# A nanobody against a fungal methyltransferase, mutation by mutation

Our starting point was a glutamate on a strand of the target, an S-adenosyl-L-methionine-dependent methyltransferase from Leotiomycetes. Two side chains from the nanobody's CDR1 converged on its negative charge.

The target sequence: MEANMPILGMFPFATLKDQVEKEPERPFIVDVGGGKGQAMLAIETECPKFFGGNVILEDLPIVIDSLKSEDLPGIEPTVHDIFTLQPVKNAHVYFLRRLLHDFYNPVCLEILKNIVPAMGSVFF

The starting nanobody: QVQLVESGGGSVQPGESLRLSCQASGRGSSLYKMAWYRQAPGKQRELVARITINGFTNYGDSAWGRFTISRDNTRNTVYLQMTSLNVEDTAVYYCNGRESAPDYYDPSNGYWGRGTQVTVSS

Modelled complex:
Amino acid sequence: MEANMPILGMFPFATLKDQVEKEPERPFIVDVGGGKGQAMLAIETECPKFFGGNVILEDLPIVIDSLKSEDLPGIEPTVHDIFTLQPVKNAHVYFLRRLLHDFYNPVCLEILKNIVPAMGSVFF
Amino acid sequence: QVQLVESGGGSVQPGESLRLSCQASGRGSSLYKMAWYRQAPGKQRELVARITINGFTNYGDSAWGRFTISRDNTRNTVYLQMTSLNVEDTAVYYCNGRESAPDYYDPSNGYWGRGTQVTVSS
């Protein structure tokens, strides 16, 4: 059995092409606490132009204010404090890989509580 | 409350250029994000380009390398400079705008223009 689950960094984002293109107004990926956007730049190599989907990079003001548009083609930086309600609703993907690695379980729960409402009434 | 009015559409020959404009008016017309979408007959509406109030852009596959989105925040106007037009660019082009960052699926935050026709034919 090839029961190997993709590691988060190896998730087959390209399989989302059709669903992203069917909903061009819907956000594709929200990179929560994504730093300088390195993960999204890597994903772009397997998802050319993010399939026309909107990719939103969230972090604190000091990080976001350091970013330049020429370094982040196709990526929209937005200030967000992970301990407040997630402002981007109904995205296809909320990307948290490096974020939860840095925190203990009770803090991770608080972070997740702020994201779940953004996922809509049917997305839990 | 916010009205979006597109202009600049028309008929051109392959290889020519057009510049579309969309002006936002009304209360709250300083929109956070503005975009161009297009829909050809029998096809699904697709993204052409997006731009935030801070100048961050995102382009669809059909626009990449040929079209440029820009905005003038003092006039609440977004532009689409289209170059090297071909027959496949024939569509109705729609302006879209959103008041707040980034609630993309809340209909109460989104505005659409009526569209402007672009026709590319010899």
């Amino acid at each position: 059995m090839e029961a190997n689950m993709p590691i988060l960094g190896m998730f087959p984002f390209a399989t989302l092409k059709d669903q992203v293109e069917k909903e061009p107004e819907r956000p594709f990926i929200v990179d929560v606490g994504g730093g300088k956007g390195q993960a999204m730049l890597a994903i772009e190599t397997e998802c050319p132009k993010f399939f026309g989907g909107n990719v939103i990079l969230e972090d604190l003001p000091i990080v976001i204010d350091s970013l330049k548009s020429e370094d982040l083609p196709g990526i929209e930086p937005t200030v967000h404090d992970i301990f407040t309600l997630q402002p981007v609703k109904n995205a296809h993907v909320y990307f948290l890989r490096r974020l939860l690695h840095d925190f203990y379980n009770p803090v991770c729960l608080e972070i997740l509580k702020n994201i779940v409402p953004a996922m809509g009434s049917v997305f839990f | 409350q916010v009205q979006l009015v597109e202009s600049g559409g028309g008929s051109v020959q392959p290889g020519e250029s057009l510049r579309l404009s969309c002006q936002a008016s009304g209360r709250g017309s300083s929109l956070y994000k503005m975009a161009w979408y297009r829909q050809a007959p029998g096809k699904q509406r697709e993204l052409v380009a997006r731009i935030t109030i801070n100048g961050f852009t995102n382009y669809g596959d059909s626009a990449w390398g040929r079209f440029t989105i820009s905005r003038d925040n003092t006039r609440n106007t977004v532009y689409l400079q289209m170059t090297s037009l071909n027959v496949e660019d024939t569509a109705v082009y729609y302006c879209n705008g959103r008041e707040s960052a980034p609630d993309y699926y809340d209909p109460s935050n989104g505005y659409w223009g009526r569209g402007t026709q672009v026709t590319v034919s010899s």

Every structure here was modelled, and every effect on binding came from a calculation on the interface rather than an experiment. Numbering runs sequentially along each chain, not by an antibody scheme.

That glutamate was Glu76, which accepted a hydrogen bond from the binder's Tyr32 and formed a salt bridge with its Lys33. Nearby, CDR2 lay along the target's loops, while CDR3 and several framework residues added contacts. Each variant was compared with the baseline, the best design up to that point. All mutations were in the binder.

## Tyrosine in place of Phe56, asparagine in place of Pro102, leucine in place of Tyr105

Computed binding went down with these three mutations. In CDR2, Phe56 had rested against the target's Lys68, Ser69 and Pro77. In CDR3, Pro102 had met target Pro87, and Tyr105 had covered Glu25, Arg26, Pro27 and Asn90. The variant could not be placed reliably, so no single mutation could be blamed.

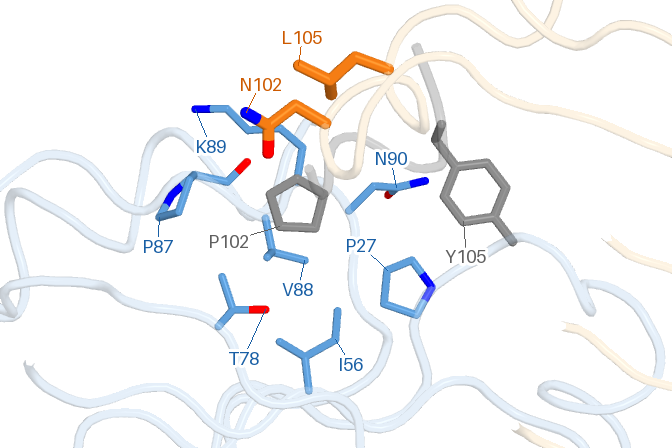
Leucine in place of Tyr105 and asparagine in place of Pro102 near target Pro27, Pro87 and Asn90, with old side chains gray, new ones orange and target residues blue. The close-ups each come from a single predicted structure, whose polar contacts are dashed; the description keeps to bonds found in a majority of the models.

## Alanine in place of Pro102, glycine in place of Asp103, valine in place of Tyr105

This CDR3 variant was predicted to bind more weakly. Asp103 had only grazed the target's Pro87 and Lys89, but its two mutated neighbours had made firmer contact. Smaller side chains and a floppier loop may have cost packing, although no dependable structure emerged to check this.

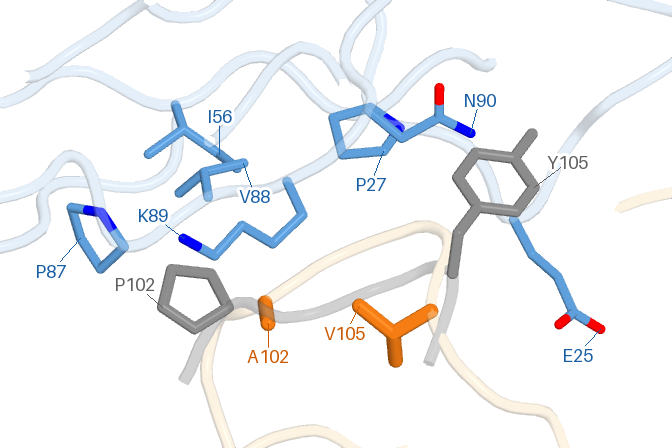
Valine in place of Tyr105 and alanine in place of Pro102, near target Glu25, Pro27 and Pro87.

## Alanine in place of Ser29, serine in place of Asp103, alanine in place of Gly110

Predicted affinity was higher, and this variant became the baseline. Yet none of the new residues, one in CDR1 and two in CDR3, touched the target consistently. Elsewhere, the binder's Lys33 gained a hydrogen bond to target Asn54, so the benefit may have been indirect.

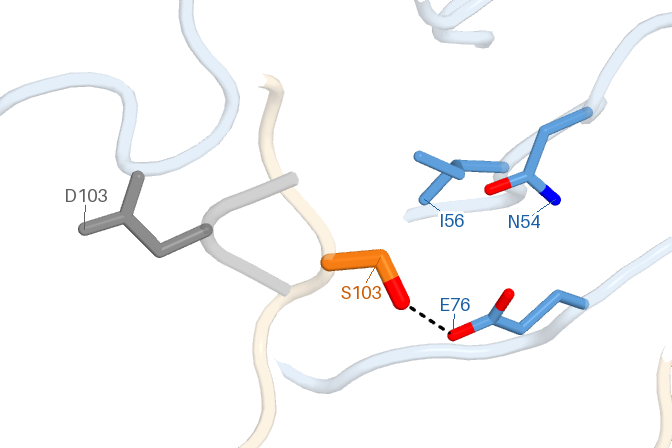
Serine in place of Asp103, with the old binder laid onto the new pose and target Asn54, Ile56 and Glu76 drawn.

## Glycine in place of Asn58, serine in place of Pro102, aspartate in place of Ser103

Predicted binding was essentially unchanged, and the baseline stayed. In CDR2, Asn58 had brushed the target's Lys49, Gly52, Gly53, Asn54 and Gly74; glycine brushed only Gly74. Neither new CDR3 residue held a contact.

The binder's Arg50 traded its hydrogen bond to the backbone of target Pro24 for bonds to the Gly53 backbone and Asn54. Meanwhile, binder Lys33 let go of target Asn54, and binder Leu47 left Gly52. Gains and losses may have cancelled.

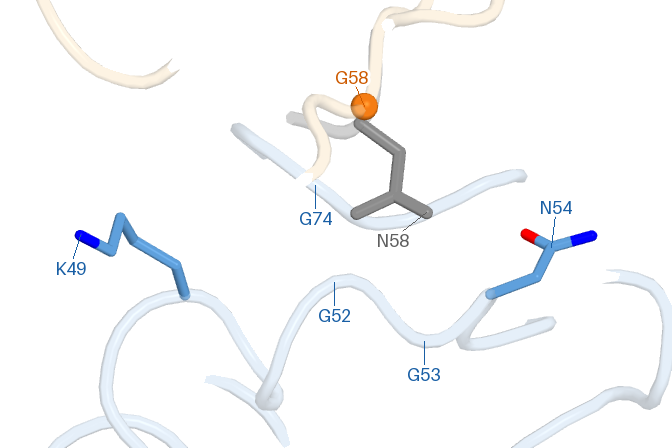
Glycine in place of Asn58, beside target Lys49, Gly52, Gly53, Asn54 and Gly74.

## Lysine in place of Arg50

Computed binding went down sharply. From CDR2, Arg50 had hydrogen-bonded to the backbone of target Pro24 and Gly52 while lying against Asn54. Lysine kept the charge but gave no trustworthy complex. Arginine's broad, flat guanidinium can reach separate carbonyls at once, a geometry that lysine's single amine probably could not match.

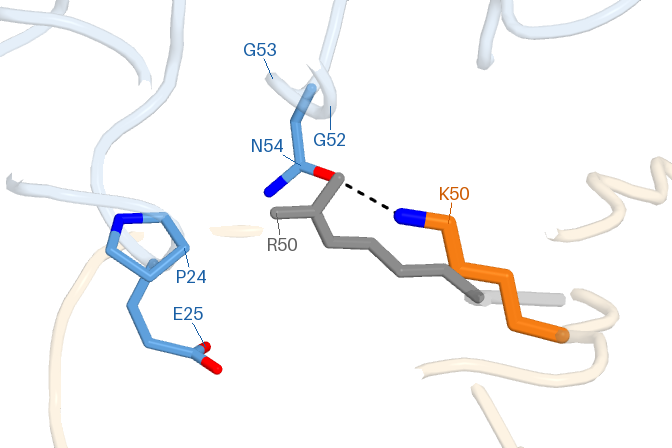
Lysine in place of Arg50, near target Pro24, Gly52 and Asn54.

## Serine in place of Ala29

This reversal left predicted affinity about the same and was not kept. Neither CDR1 residue made lasting contact, although the framework's Gln44 gained a hydrogen bond to the backbone of target Lys22. Alanine here had probably contributed little to the earlier gain.

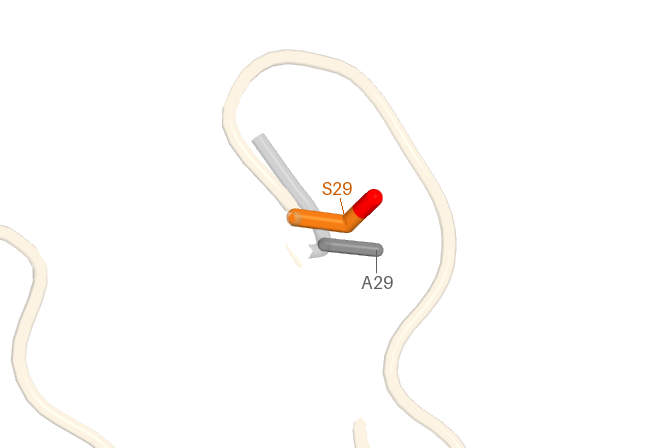
Serine in place of Ala29, with no target residue close enough to be drawn.

## Leucine in place of Pro102

Predicted binding was reduced. Proline had touched target Pro87 only lightly in the baseline, and leucine's position was uncertain, so the contacts explained little. Proline may have helped shape CDR3, though serine had been tolerated here alongside other mutations.

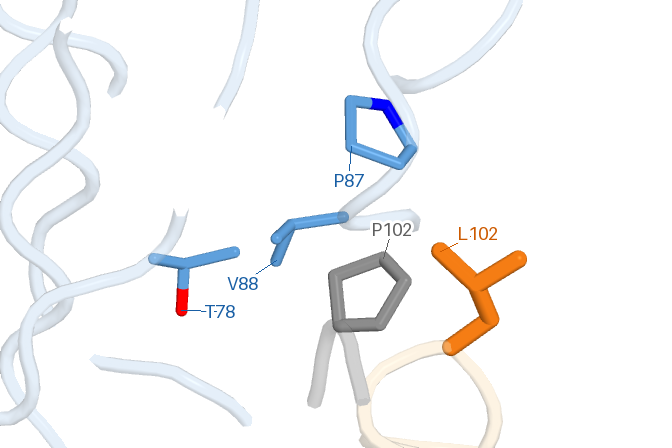
Leucine in place of Pro102, near target Thr78, Pro87 and Val88.

## Leucine in place of Asn58

The nanobody was predicted to bind far more weakly, with no convincing placement on the target. Asparagine had skimmed a polar, glycine-rich surface around target Gly52, Gly53 and Gly74. Since glycine had been accommodated, the trouble was plausibly a branched, nonpolar group crowding exposed backbone.

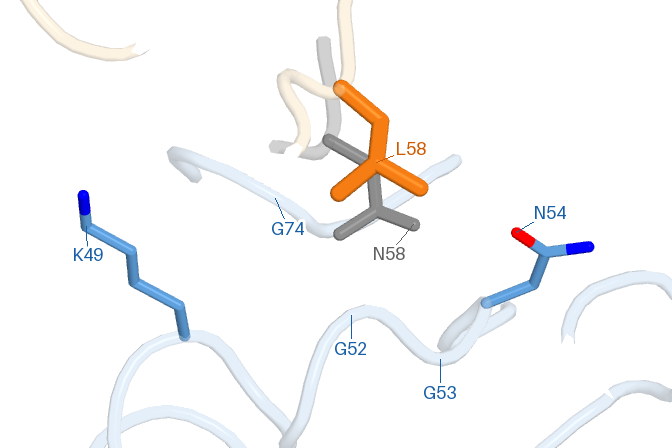
Leucine in place of Asn58, facing target Gly52, Gly53, Asn54 and Gly74.

## Proline in place of Arg50, lysine in place of Ala101, asparagine in place of Ser103

Predicted affinity was much lower, and the binding mode was unresolved. In CDR3, Ala101 had just reached target Thr78, and Ser103 had held no contact. Proline could not supply Arg50's hydrogen bonds and may have distorted the strand, making it the likeliest of the three causes.

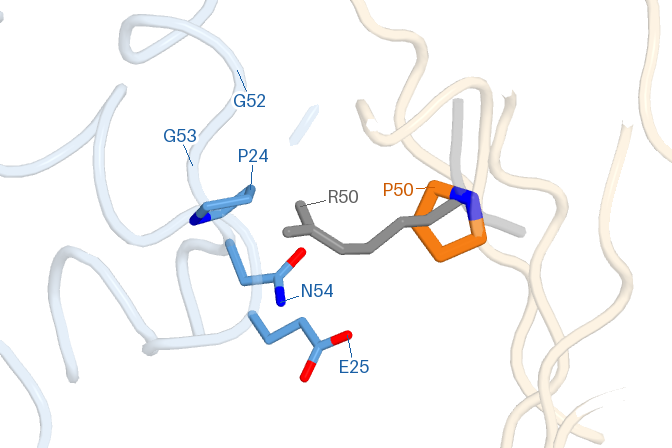
Proline in place of Arg50, near target Pro24, Gly52 and Asn54.

## Leucine in place of Tyr32, histidine in place of Arg50, methionine in place of Pro102

Here computed binding went down steeply, with no reliable model of the complex. Leucine lacked the hydroxyl that Tyr32 had offered target Glu76, and histidine was probably too short to span Arg50's backbone partners. Pro102's light contact was also at stake, and these effects could not be separated.

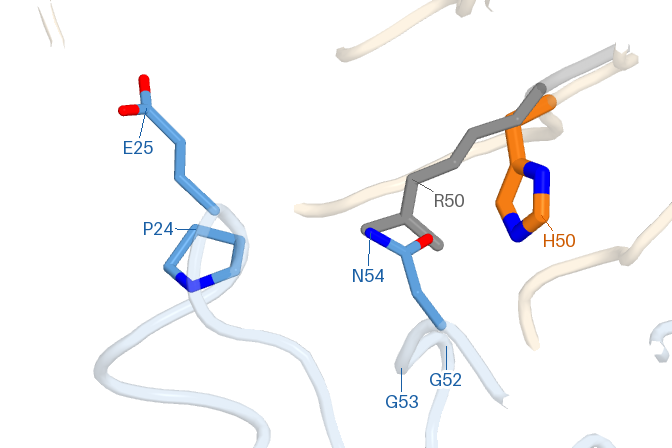
Histidine in place of Arg50, near target Pro24, Gly52 and Asn54.

## Arginine in place of Phe56, arginine in place of Ser103, leucine in place of Tyr104

Predicted binding was greatly reduced. Phe56 had nestled among the target's Lys68, Ser69, Leu72 and Pro77, whereas the two CDR3 residues had no stable partners. A positive charge beside Lys68 probably suited that patch poorly, but the complex was too uncertain to confirm it.

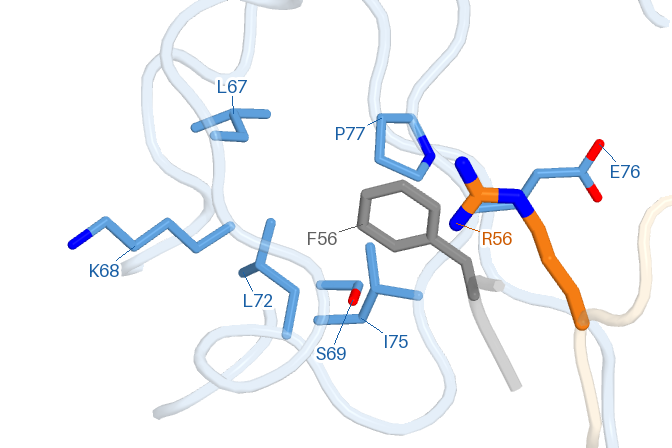
Arginine in place of Phe56, among target Lys68, Ser69, Leu72 and Pro77.

## Arginine in place of Asn54

With this single CDR2 mutation, the nanobody was predicted to bind more tightly, giving a new baseline. The binder's asparagine had made no steady contact. Arginine reached across and hydrogen-bonded to the backbone of target Ile64 and Leu67. Carbonyls near a helix end often lack partners, which likely made a long donor useful here.

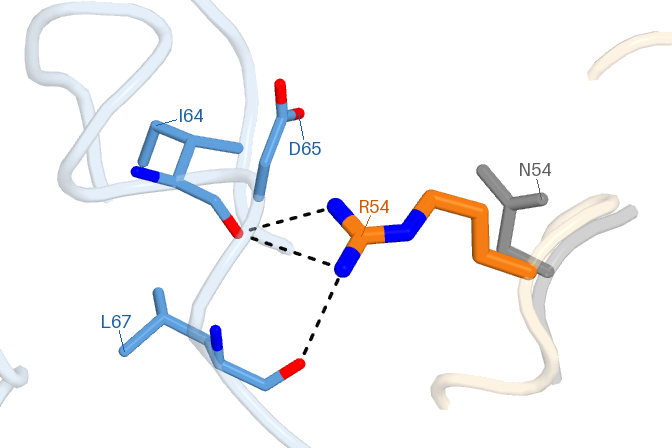
Arginine in place of the binder's Asn54, beside target Ile64, Asp65 and Leu67.

## Methionine in place of Gly55, tyrosine in place of Arg98, threonine in place of Tyr104

Computed binding went up, and all three mutations were carried forward. Met55 in CDR2 merely grazed target Ser69, as glycine had. CDR3 actually gave up Arg98's salt bridge with target Glu25 and Tyr104's packing against Pro27, with no replacements. The binder's Lys33 did gain packing against Glu76, but the contacts did not clearly explain the improvement.

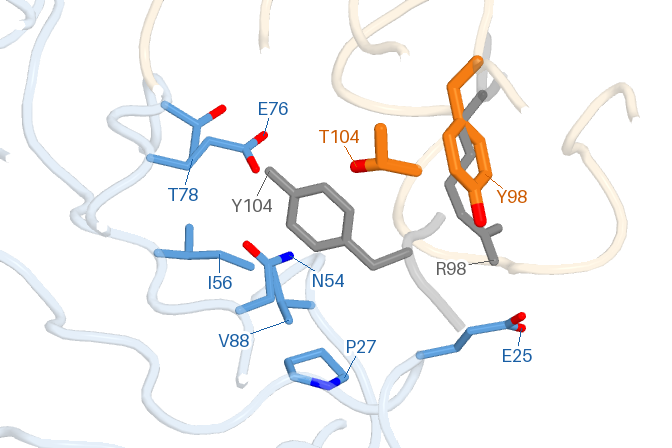
Threonine in place of Tyr104 and tyrosine in place of Arg98, with target Glu25, Pro27 and Glu76 drawn.

## Glycine in place of Arg54, glycine in place of Met55, arginine in place of Tyr98

Predicted affinity was far lower. Gly54 lost the hydrogen bonds to target Ile64 and Leu67, while Gly55 still brushed Ser69. Binder Lys33 and Phe56 lost packing against Glu76 and Leu67, respectively, and Tyr105 moved from target Val88 to Glu25 and Arg26. Arg98 restored the Glu25 salt bridge, but that did not compensate. Losing Arg54 probably mattered, given its earlier benefit alone.

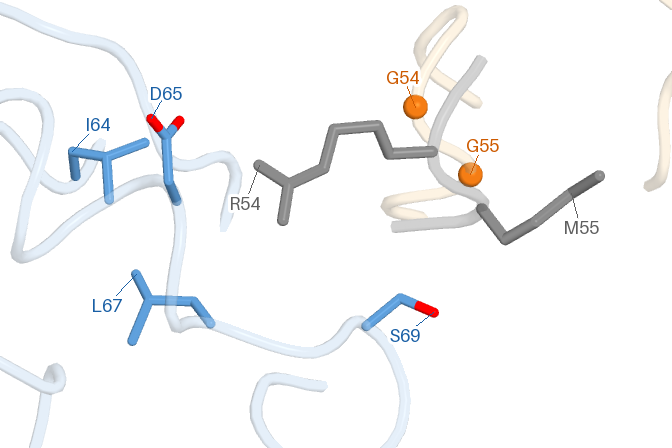
Glycine in place of both Arg54 and Met55, near target Ile64, Leu67 and Ser69.

## Valine in place of Phe56

Predicted binding was severely reduced. The ring had contacted target Leu67, Lys68, Ser69, Leu72 and Pro77; valine instead sat against Gly74, Ile75 and Glu76, and the nanobody shifted. Binder Lys33 lost its Glu76 salt bridge, and Arg54 its bond to Leu67. New hydrogen bonds from binder Asn58 to the Gly53 and Gly74 backbone did not make up for this. The ring had apparently held its neighbours in register.

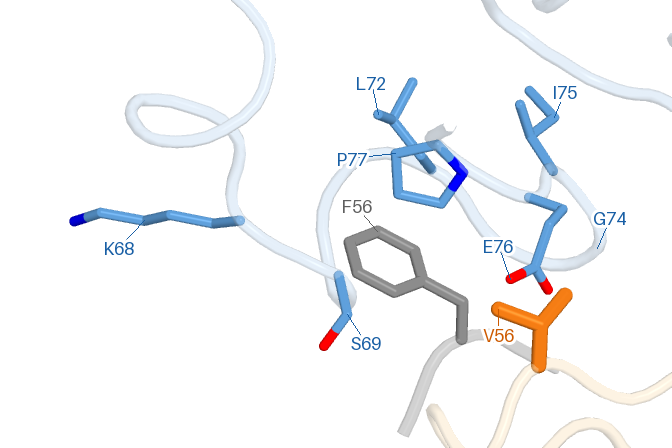
Valine in place of Phe56, with target Leu72, Gly74, Ile75, Glu76 and Pro77 drawn.

## Glycine in place of Asn58

On its own, this mutation improved predicted binding and was kept. Asparagine's faint contacts dwindled to a touch on target Gly74, and the binder's Arg50 switched a backbone hydrogen bond from Pro24 to Gly53. Removing the side chain may have let Arg50 settle against that loop. In the earlier neutral variant, the accompanying mutations or the different baseline may have masked this benefit.

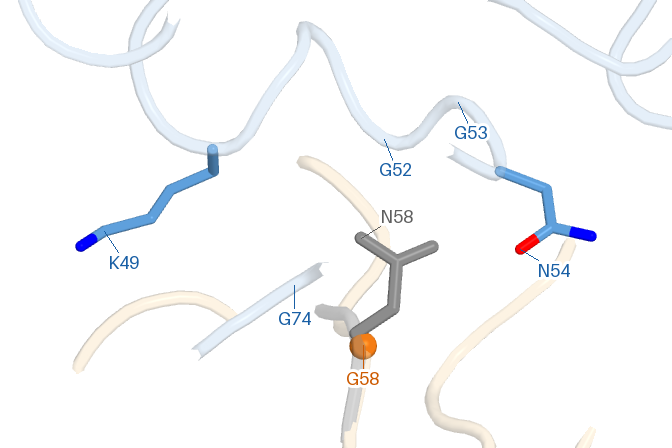
Glycine in place of Asn58, opposite target Gly52, Gly53, Asn54 and Gly74.

## What this target wants from a binder

That last variant was the best overall: QVQLVESGGGSVQPGESLRLSCQASGRGASLYKMAWYRQAPGKQRELVARITIRMFTGYGDSAWGRFTISRDNTRNTVYLQMTSLNVEDTAVYYCNGYESAPSTYDPSNAYWGRGTQVTVSS

It carried Ala29, Arg54, Met55, Gly58, Tyr98, Ser103, Thr104 and Ala110. Its predicted affinity was far higher than the starting design's, though the modelled interface was only moderately confident.

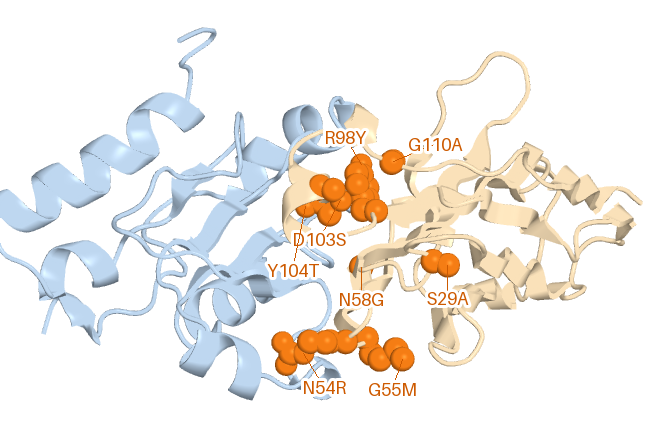
The whole final complex, with the target pale blue, the binder pale orange and side chains that differ from the start as orange spheres.

The predictions favored an interface carried by CDR1 and CDR2. Binder Tyr32 and Lys33 supplied a hydroxyl and a positive charge to target Glu76, although neither was tested alone. Arginines at binder positions 50 and 54 supplied long donors, the first to target Gly53 and Asn54, the second to the Ile64 and Leu67 backbone. Phenylalanine at 56 covered the patch around Leu72 and Pro77, Thr57 paired backbone to backbone with Gly74, and glycine at 58 left room. In CDR3, Tyr105 lay against target Pro87 and Val88.

The predictions disfavored replacing Arg50, even with lysine, shrinking Phe56, or putting leucine at 58 or 102. The salt bridge to target Glu25 appeared dispensable. Above all, the models favored arginines reaching the target's backbone, with an aromatic ring holding them in position.